# A Minibinder Against a Streptomyces NTF2 Family Protein

The target was a nuclear transport factor 2 (NTF2) family protein from Streptomyces, or possibly one domain of it.

Target sequence: MAPAPQETVDLLNDYFGALEAKDFDRLRAFYADDVTLTFANHPTITGADHVLALMTDLAGKLERIEHRLLRVWQEGDGVVILEVRCVYHLNDGGVIEITACSVFAITDGKLADLRLYVDHAPVDAVLG

Starting binder, 90 residues: GISLSQLWFGFLIAASNDEYAPQFLRTLERLEGSPDAAVREYSRFVRRKLREALRLKRELGGGDKARMSRAFIDAAAESVELRDRLKRRQ

Backbone model:
């Protein structure tokens, strides 16, 4: 498994940038229409509108969210593995940092499958 | 007790998988009788939004993706606002 090329890293940074800017129309454009998302051990969510609503809810509960790509690998044309540091800036001024490992499938330049392997409990405990 | 975030996840799952929507609607109806006021109020909100989402999907038939996206963005914003209000009452 090789380090991802710069164009993949750029795509991921652009995607996270849209989420961080709370630009949800732009964020929607990154998803395939039938995108799937699996968050931790939850059942899979299907459809760009549903994935978008999940991200809108998360971002709306925070003052700011940051993503820092730590390491990114690519297998073949469209399987991307990323280690990402997530920094949650709470509305009361608190900060929570967690690290996630994610597996993305990219097809025709769009996110087709998002698997987010993360222990989100510290964030969930605060956000409810 | 069940968390409100779990109910929001359940909404998105049911909205994306028609086969699960009837079961989740029945679960929400039961939770509208919960002794926990926040669970009752949020379950009522989520049940209403799921019915609206399913109706809109039928009406649009997969067309007008911009209207579908706006509806879900608006529902998420309403959800965040309601959960904040319910937290302040606890």
């Amino acid at each position: 498994m090789a380090p991802a090329p710069q164009e993949t890293v750029d795509l991921l940074n652009d995607y996270f940038g849209a989420l961080e800017a709370k630009d949800f129309d732009r964020l929607r454009a990154f998803y395939a229409d039938d995108v799937t998302l699996t968050f931790a051990n939850h059942p899979t969510i299907t459809g760009a509108d549903h994935v978008l609503a999940l991200m809108t809810d998360l971002a709306g509960k925070l003052e700011r969210i940051e993503h820092r790509l730590l390491r990114v690998w690519q297998e073949g044309d469209g399987v991307v593995i990323l280690e990402v540091r997530c920094v949650y800036h709470l509305n009361d001024g608190g900060v929570i940092e967690i690290t996630a490992c994610s597996v993305f499938a990219i097809t025709d330049g769009k996110l087709a499958d998002l698997r987010l392997y993360v222990d989100h409990a510290p964030v969930d405990a605060v956000l409810g | 007790g069940i968390s409100l975030s779990q109910l929001w996840f359940g909404f998105l799952i049911a909205a994306s998988n028609d086969e699960y929507a009837p079961q989740f609607l029945r679960t929400l109806e039961r939770l509208e009788g919960s002794p926990d006021a926040a669970v009752r109020e949020y379950s009522r909100f989520v049940r209403r939004k799921l019915r609206e989402a399913l109706r809109l999907k039928r009406e649009l038939g997969g067309g007008d993706k911009a209207r579908m996206s706006r509806a879900f963005i608006d529902a998420a914003a309403e959800s965040v606002e309601l959960r904040d209000r319910l937290k302040r009452r606890q």

The site centered on a target helix bearing D49, H50, A53, L54, D57 and K61, together with F39 on a strand, the loop from H42 to T46, and the chain's end at G128. The binder met this surface with helices 1 and 4. All structures and outcomes described here were predicted by a model, and none was measured in an experiment. Each step mutated the running best and was compared with it.

1. The mutation W8R replaced a tryptophan in binder helix 1 that lay against target A53 and D57. The variant ranked far better and became the running best. R8 formed a salt bridge with D57, while binder I13 took over from L12 in touching target I45. The charge pairing may have helped, as may the removal of a bulky indole.

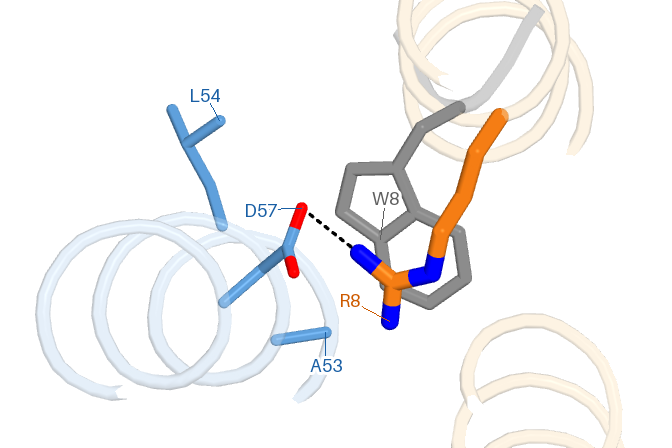
W8R is shown with the old side chain in gray, the new one in orange, and target A53, L54 and D57 in blue. Only one of the repeated predictions is pictured each time, with dashes for its possible hydrogen bonds; the text counts only contacts that most of the models share.

2. At the same position, R8F exchanged the arginine paired with target D57 for a phenyl ring. This was a predicted gain and was carried forward. F8 rested against D57, and binder K87 gained a hydrogen bond to the backbone of target L127. The salt bridge was evidently dispensable. Since both replacements outranked tryptophan, steric fit probably mattered more here than charge.

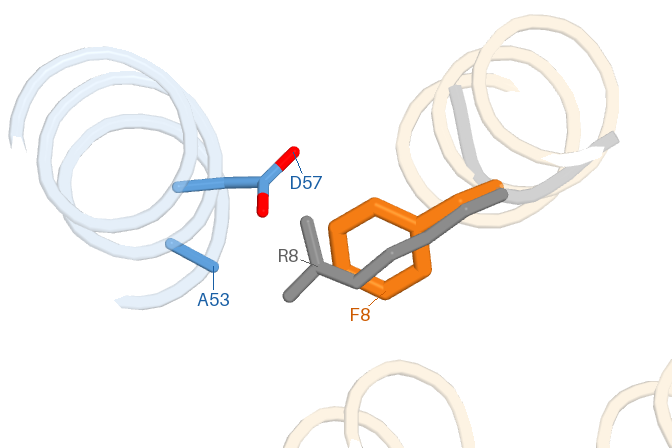
R8F is shown beside target A53 and D57.

3. In helix 1, I13L moved the branch point of a side chain that touched target P43 and I45. The change was computed to be strongly unfavorable, and I13 stayed. L13 kept P43 but lost I45. Binder S16 and N17 lost their hydrogen bonds to the backbone of target T46 and T44, and binder F9 left target F39. Isoleucine's shape may have seated the helix against the loop in a way its isomer could not.

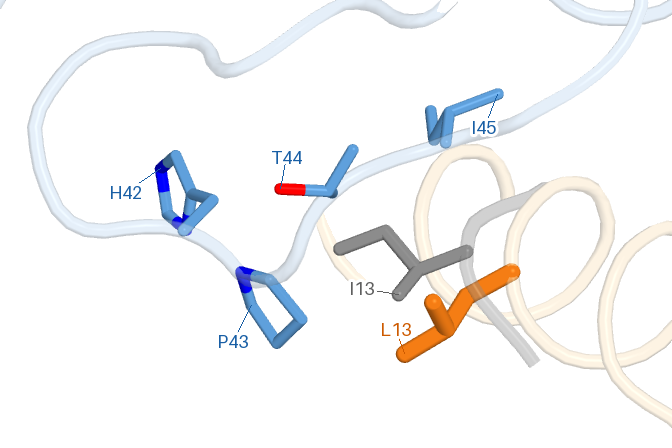
I13L appears with target H42, P43, T44 and I45.

4. S3T added a methyl group to a binder loop residue that grazed target G128. The ranking was about the same, so serine remained. T3 made fuller contact with G128, apparently too peripheral a gain to matter.

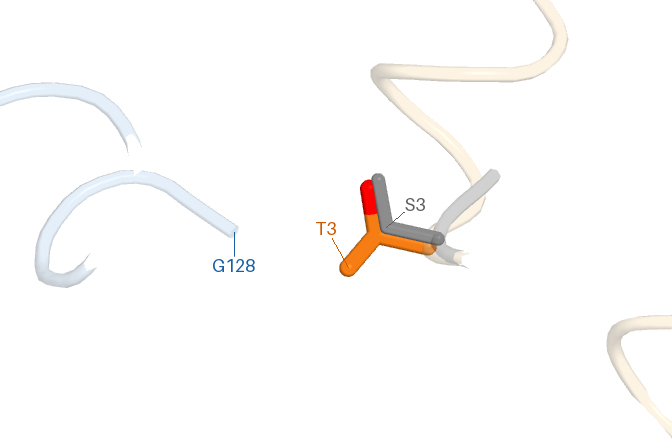
S3T is drawn next to target G128.

5. This step combined S5N and L12V in helix 1. S5 had hydrogen-bonded to target K61 and the G128 backbone, and L12 had leaned on target A53 and L54. The pair was superior by the score, and both mutations entered the running best. N5 kept serine's bonds, added one to the L127 backbone and lay against G128. V12 touched H50 and L54, while binder F9 lost contact with target I45. The amide's reach or valine's compactness could have helped, but neither mutation was tested alone.

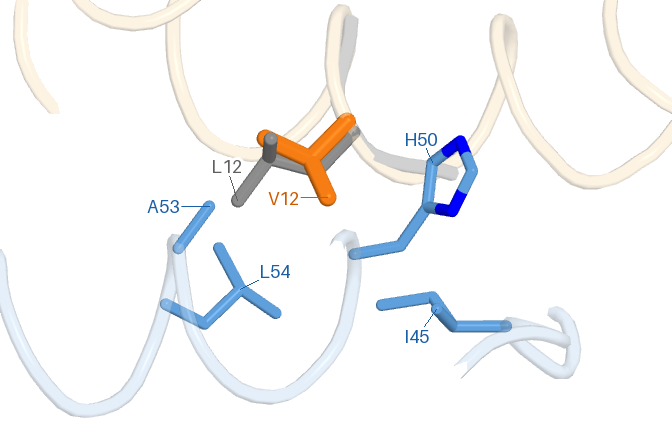
L12V is shown among target I45, H50, A53 and L54.

6. S3M put a long, nonpolar side chain in place of the loop serine that brushed target G128. The result was essentially neutral, and the mutation was set aside. M3 found no lasting partner, and binder N5 lost its contacts with G128, which suggested that these were not essential.

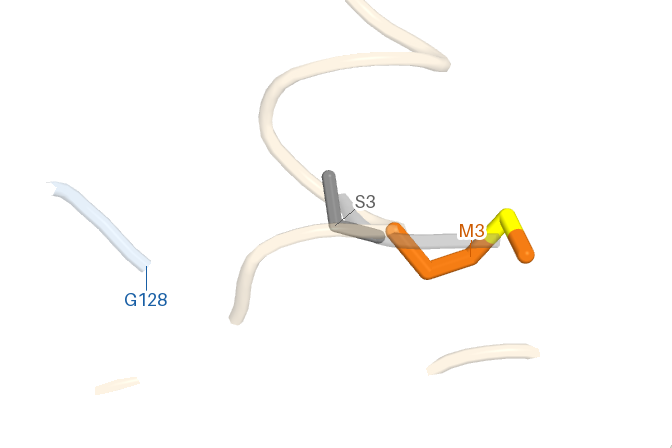
S3M appears near target G128.

7. F9V removed the helix 1 ring that nestled against target F39, H42 and L54. It was predicted to weaken binding and was not kept. V9 only skimmed H42 and L54, and binder S16 lost its hold on target T46, including the backbone hydrogen bond. Valine was probably too short to fill the space between strand, loop and helix.

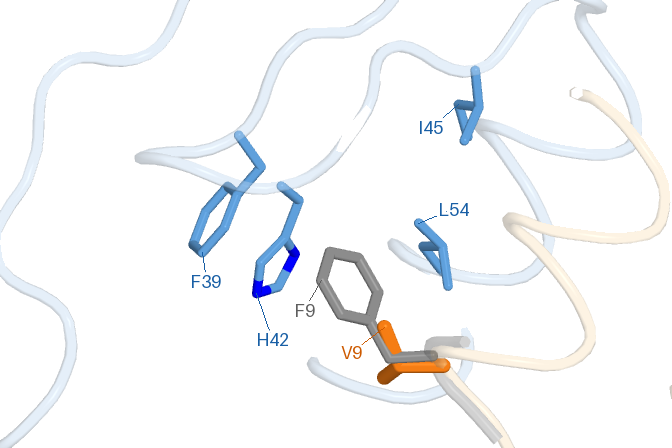
F9V is drawn with target F39, H42, I45 and L54.

8. In helix 4, K87I replaced a lysine that donated a hydrogen bond to the backbone of target L127. The variant ranked about level, and lysine was retained. I87 had no stable target contact, so the bond seemed to be worth little, as is common where water competes for polar groups.

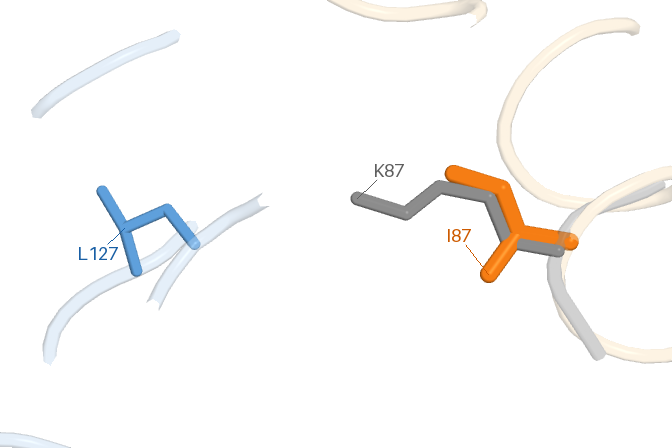
K87I is shown with target L127.

9. A15V enlarged a helix 1 alanine that lay just within reach of target H50. No clear change was predicted, and the running best stood. V15 settled against H50, but the added contact apparently brought little net benefit.

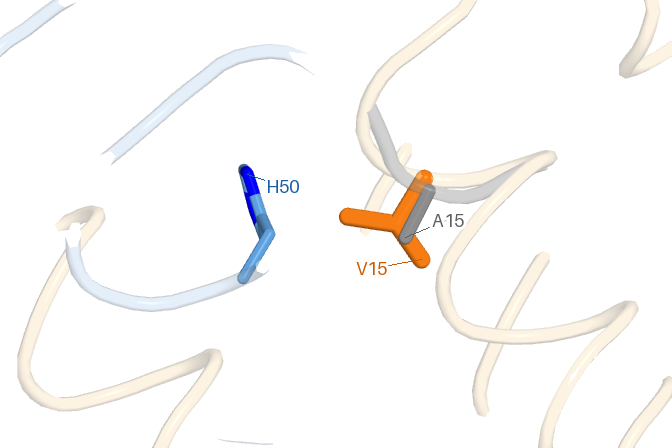
A15V appears beside target H50.

10. D18E lengthened an acidic binder loop residue that had no persistent target contact. The mutation was computed to be about neutral and was left out. E18 likewise stayed clear of the target, as might be expected of a conservative change outside the interface.

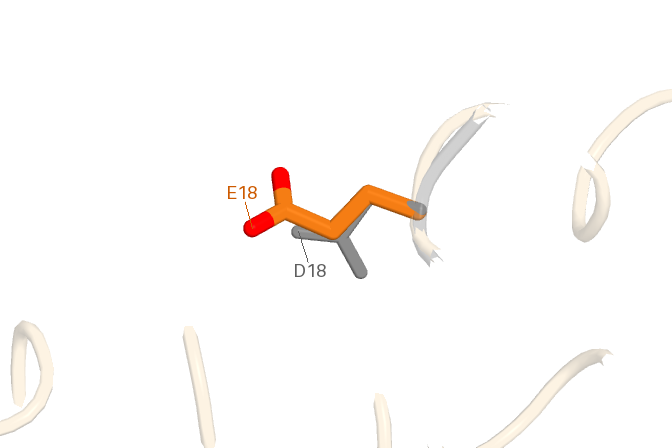
D18E is shown with no target residue near enough to draw.

11. N5Q in helix 1 came with Y20W in helix 2. N5 had hydrogen-bonded to target K61 and the backbone of L127 and G128, while Y20 had rested on target P43. Together they gave a predicted loss, and neither was adopted. Q5 bonded to target D57 and K61 but gave up the chain's end, and W20 still touched P43. The longer amide may have been poorly placed for the terminal backbone, although a cost from the larger ring could not be excluded.

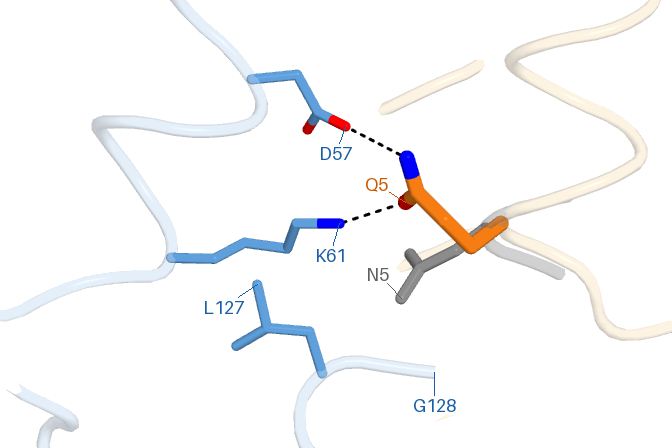
N5Q is drawn with target D57, K61, L127 and G128.

12. N5R was paired with R83Y, replacing the asparagine at the target's terminus and a helix 4 arginine that formed a salt bridge with target D57 near the like-charged K61. The variant ranked worse and was dropped. In a shifted pose, R5 paired with target D124 and touched L58, H120 and L127, while Y83 lay against K61 and bonded to the L127 backbone. Binder S16, however, lost target I45 and T46. The new contacts may have come at the expense of the loop and the D57 salt bridge, though each mutation's share was unresolved.

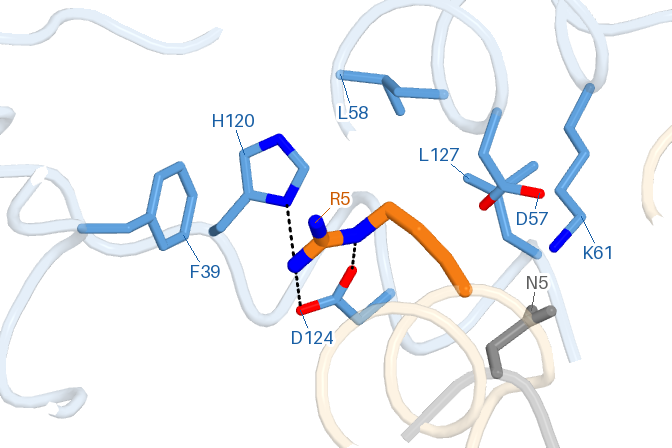
N5R appears among target F39, D57, L58, K61, H120, D124 and L127.

13. N5K and Y20T changed the asparagine bonded to target K61, L127 and G128, and the tyrosine lying on target P43. The combination was far inferior by the score and was discarded. The binder shifted, with K5 only brushing D57 and G128 and T20 making no steady contact. Binder F9 lost target F39, and S16 lost I45 and its bond to the T46 backbone. Placing lysine near K61, removing the ring from P43, or both might have unseated helix 1.

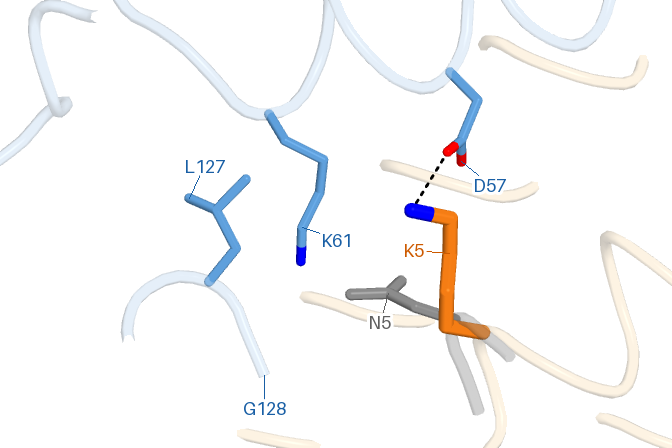
N5K is shown with target D57, K61, L127 and G128.

14. I73L altered a helix 4 isoleucine that sat against target D49. The ranking hardly moved, and I73 was kept. L73 touched the same aspartate, suggesting that this contact was less sensitive to branching than the one at binder position 13.

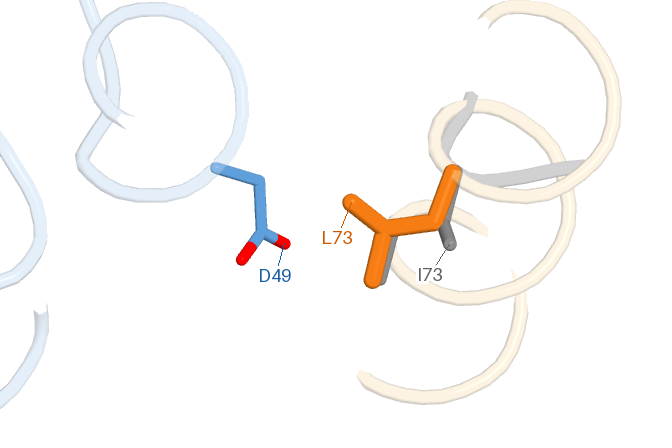
I73L is drawn beside target D49.

15. Near the binder's amino terminus, I2V shortened a loop residue with no regular partner on the target. It gave neither a clear predicted gain nor a loss and was not carried forward. V2 also stayed out of the interface, which probably explained the indifference.

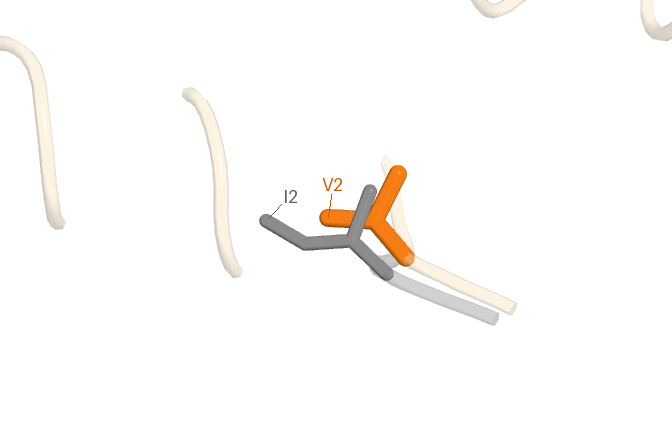
I2V appears with no target residue within drawing range.

16. V80M extended a helix 4 side chain that made only glancing contact with target D57. The two designs were comparable by the score, so valine stayed. M80 met D57 more fully, but a nonpolar chain presumably gained little from lying against a charged residue.

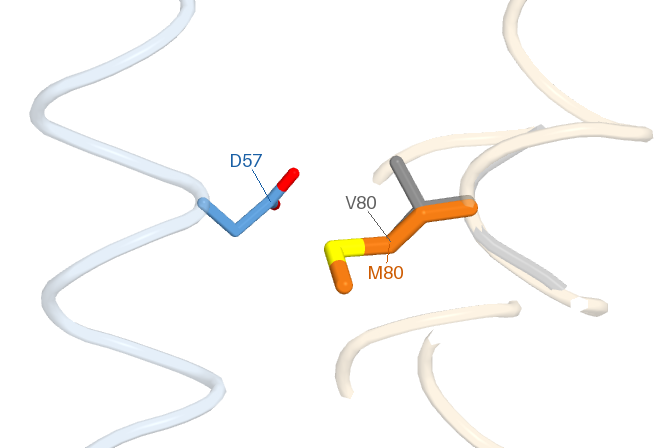
V80M is shown next to target D57.

17. K87R substituted another basic residue for the helix 4 lysine bonded to the backbone of target L127. Predicted binding was essentially unchanged, and the mutation was not taken up. R87 made the same bond. With lysine, isoleucine and arginine ranking alike, this position appeared permissive.

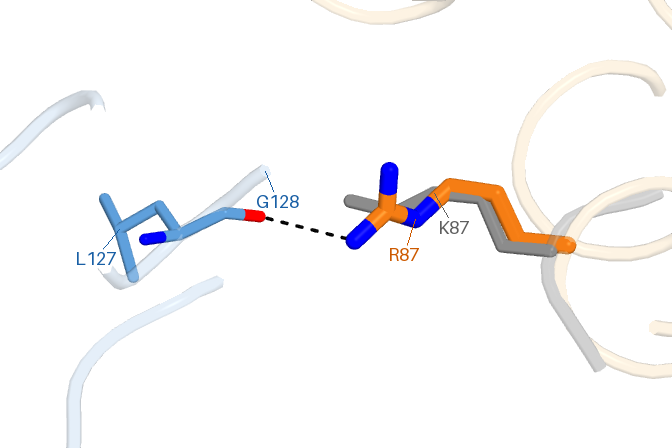
K87R is drawn with target L127 and G128.

The best design overall was that of step 5, which differed from the start by S5N, W8F and L12V. It ranked far better than the starting binder, and its interface was predicted with confidence.

Final sequence: GISLNQLFFGFVIAASNDEYAPQFLRTLERLEGSPDAAVREYSRFVRRKLREALRLKRELGGGDKARMSRAFIDAAAESVELRDRLKRRQ

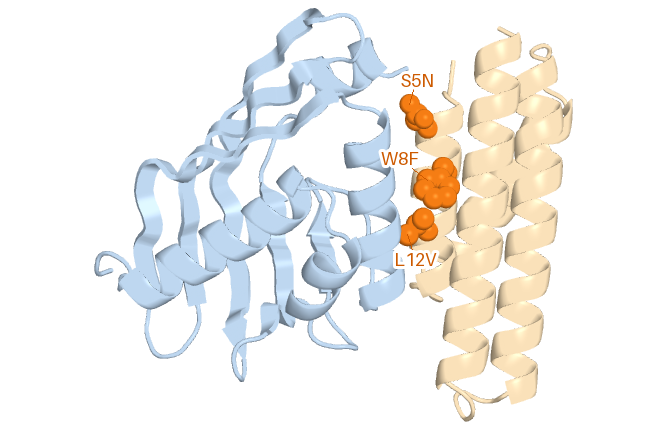
The whole final complex is shown with the target in pale blue, the binder in pale orange, and the side chains that differ from the start as orange spheres.

Against this target, the predictions favored a closely fitted helix 1. The clearest preferences were for an aromatic F9 against target F39, H42 and L54, and a β-branched I13 against target P43 and I45. At binder position 8, facing target D57, phenylalanine outranked arginine, which far outranked tryptophan. A short amide at position 5 and a compact valine at position 12 were favored as a pair.

Binder S16 and N17 bonded to the target loop's backbone, and Y20 rested on its proline. From helix 4, S69, F72 and I73 met the patch around target D49, and R83 paired with D57. Of these supporting residues, only I73 was varied alone, and it tolerated leucine.

The predictions argued against shrinking F9, moving the branch of I13, or making the paired changes that put longer side chains at position 5. Every variant that lost the bond from binder S16 to target T46 ranked worse, whereas extra contact at binder positions 3, 15 and 80 brought no clear gain. The favored binder kept helix 1 seated against the target's loop from H42 to T46.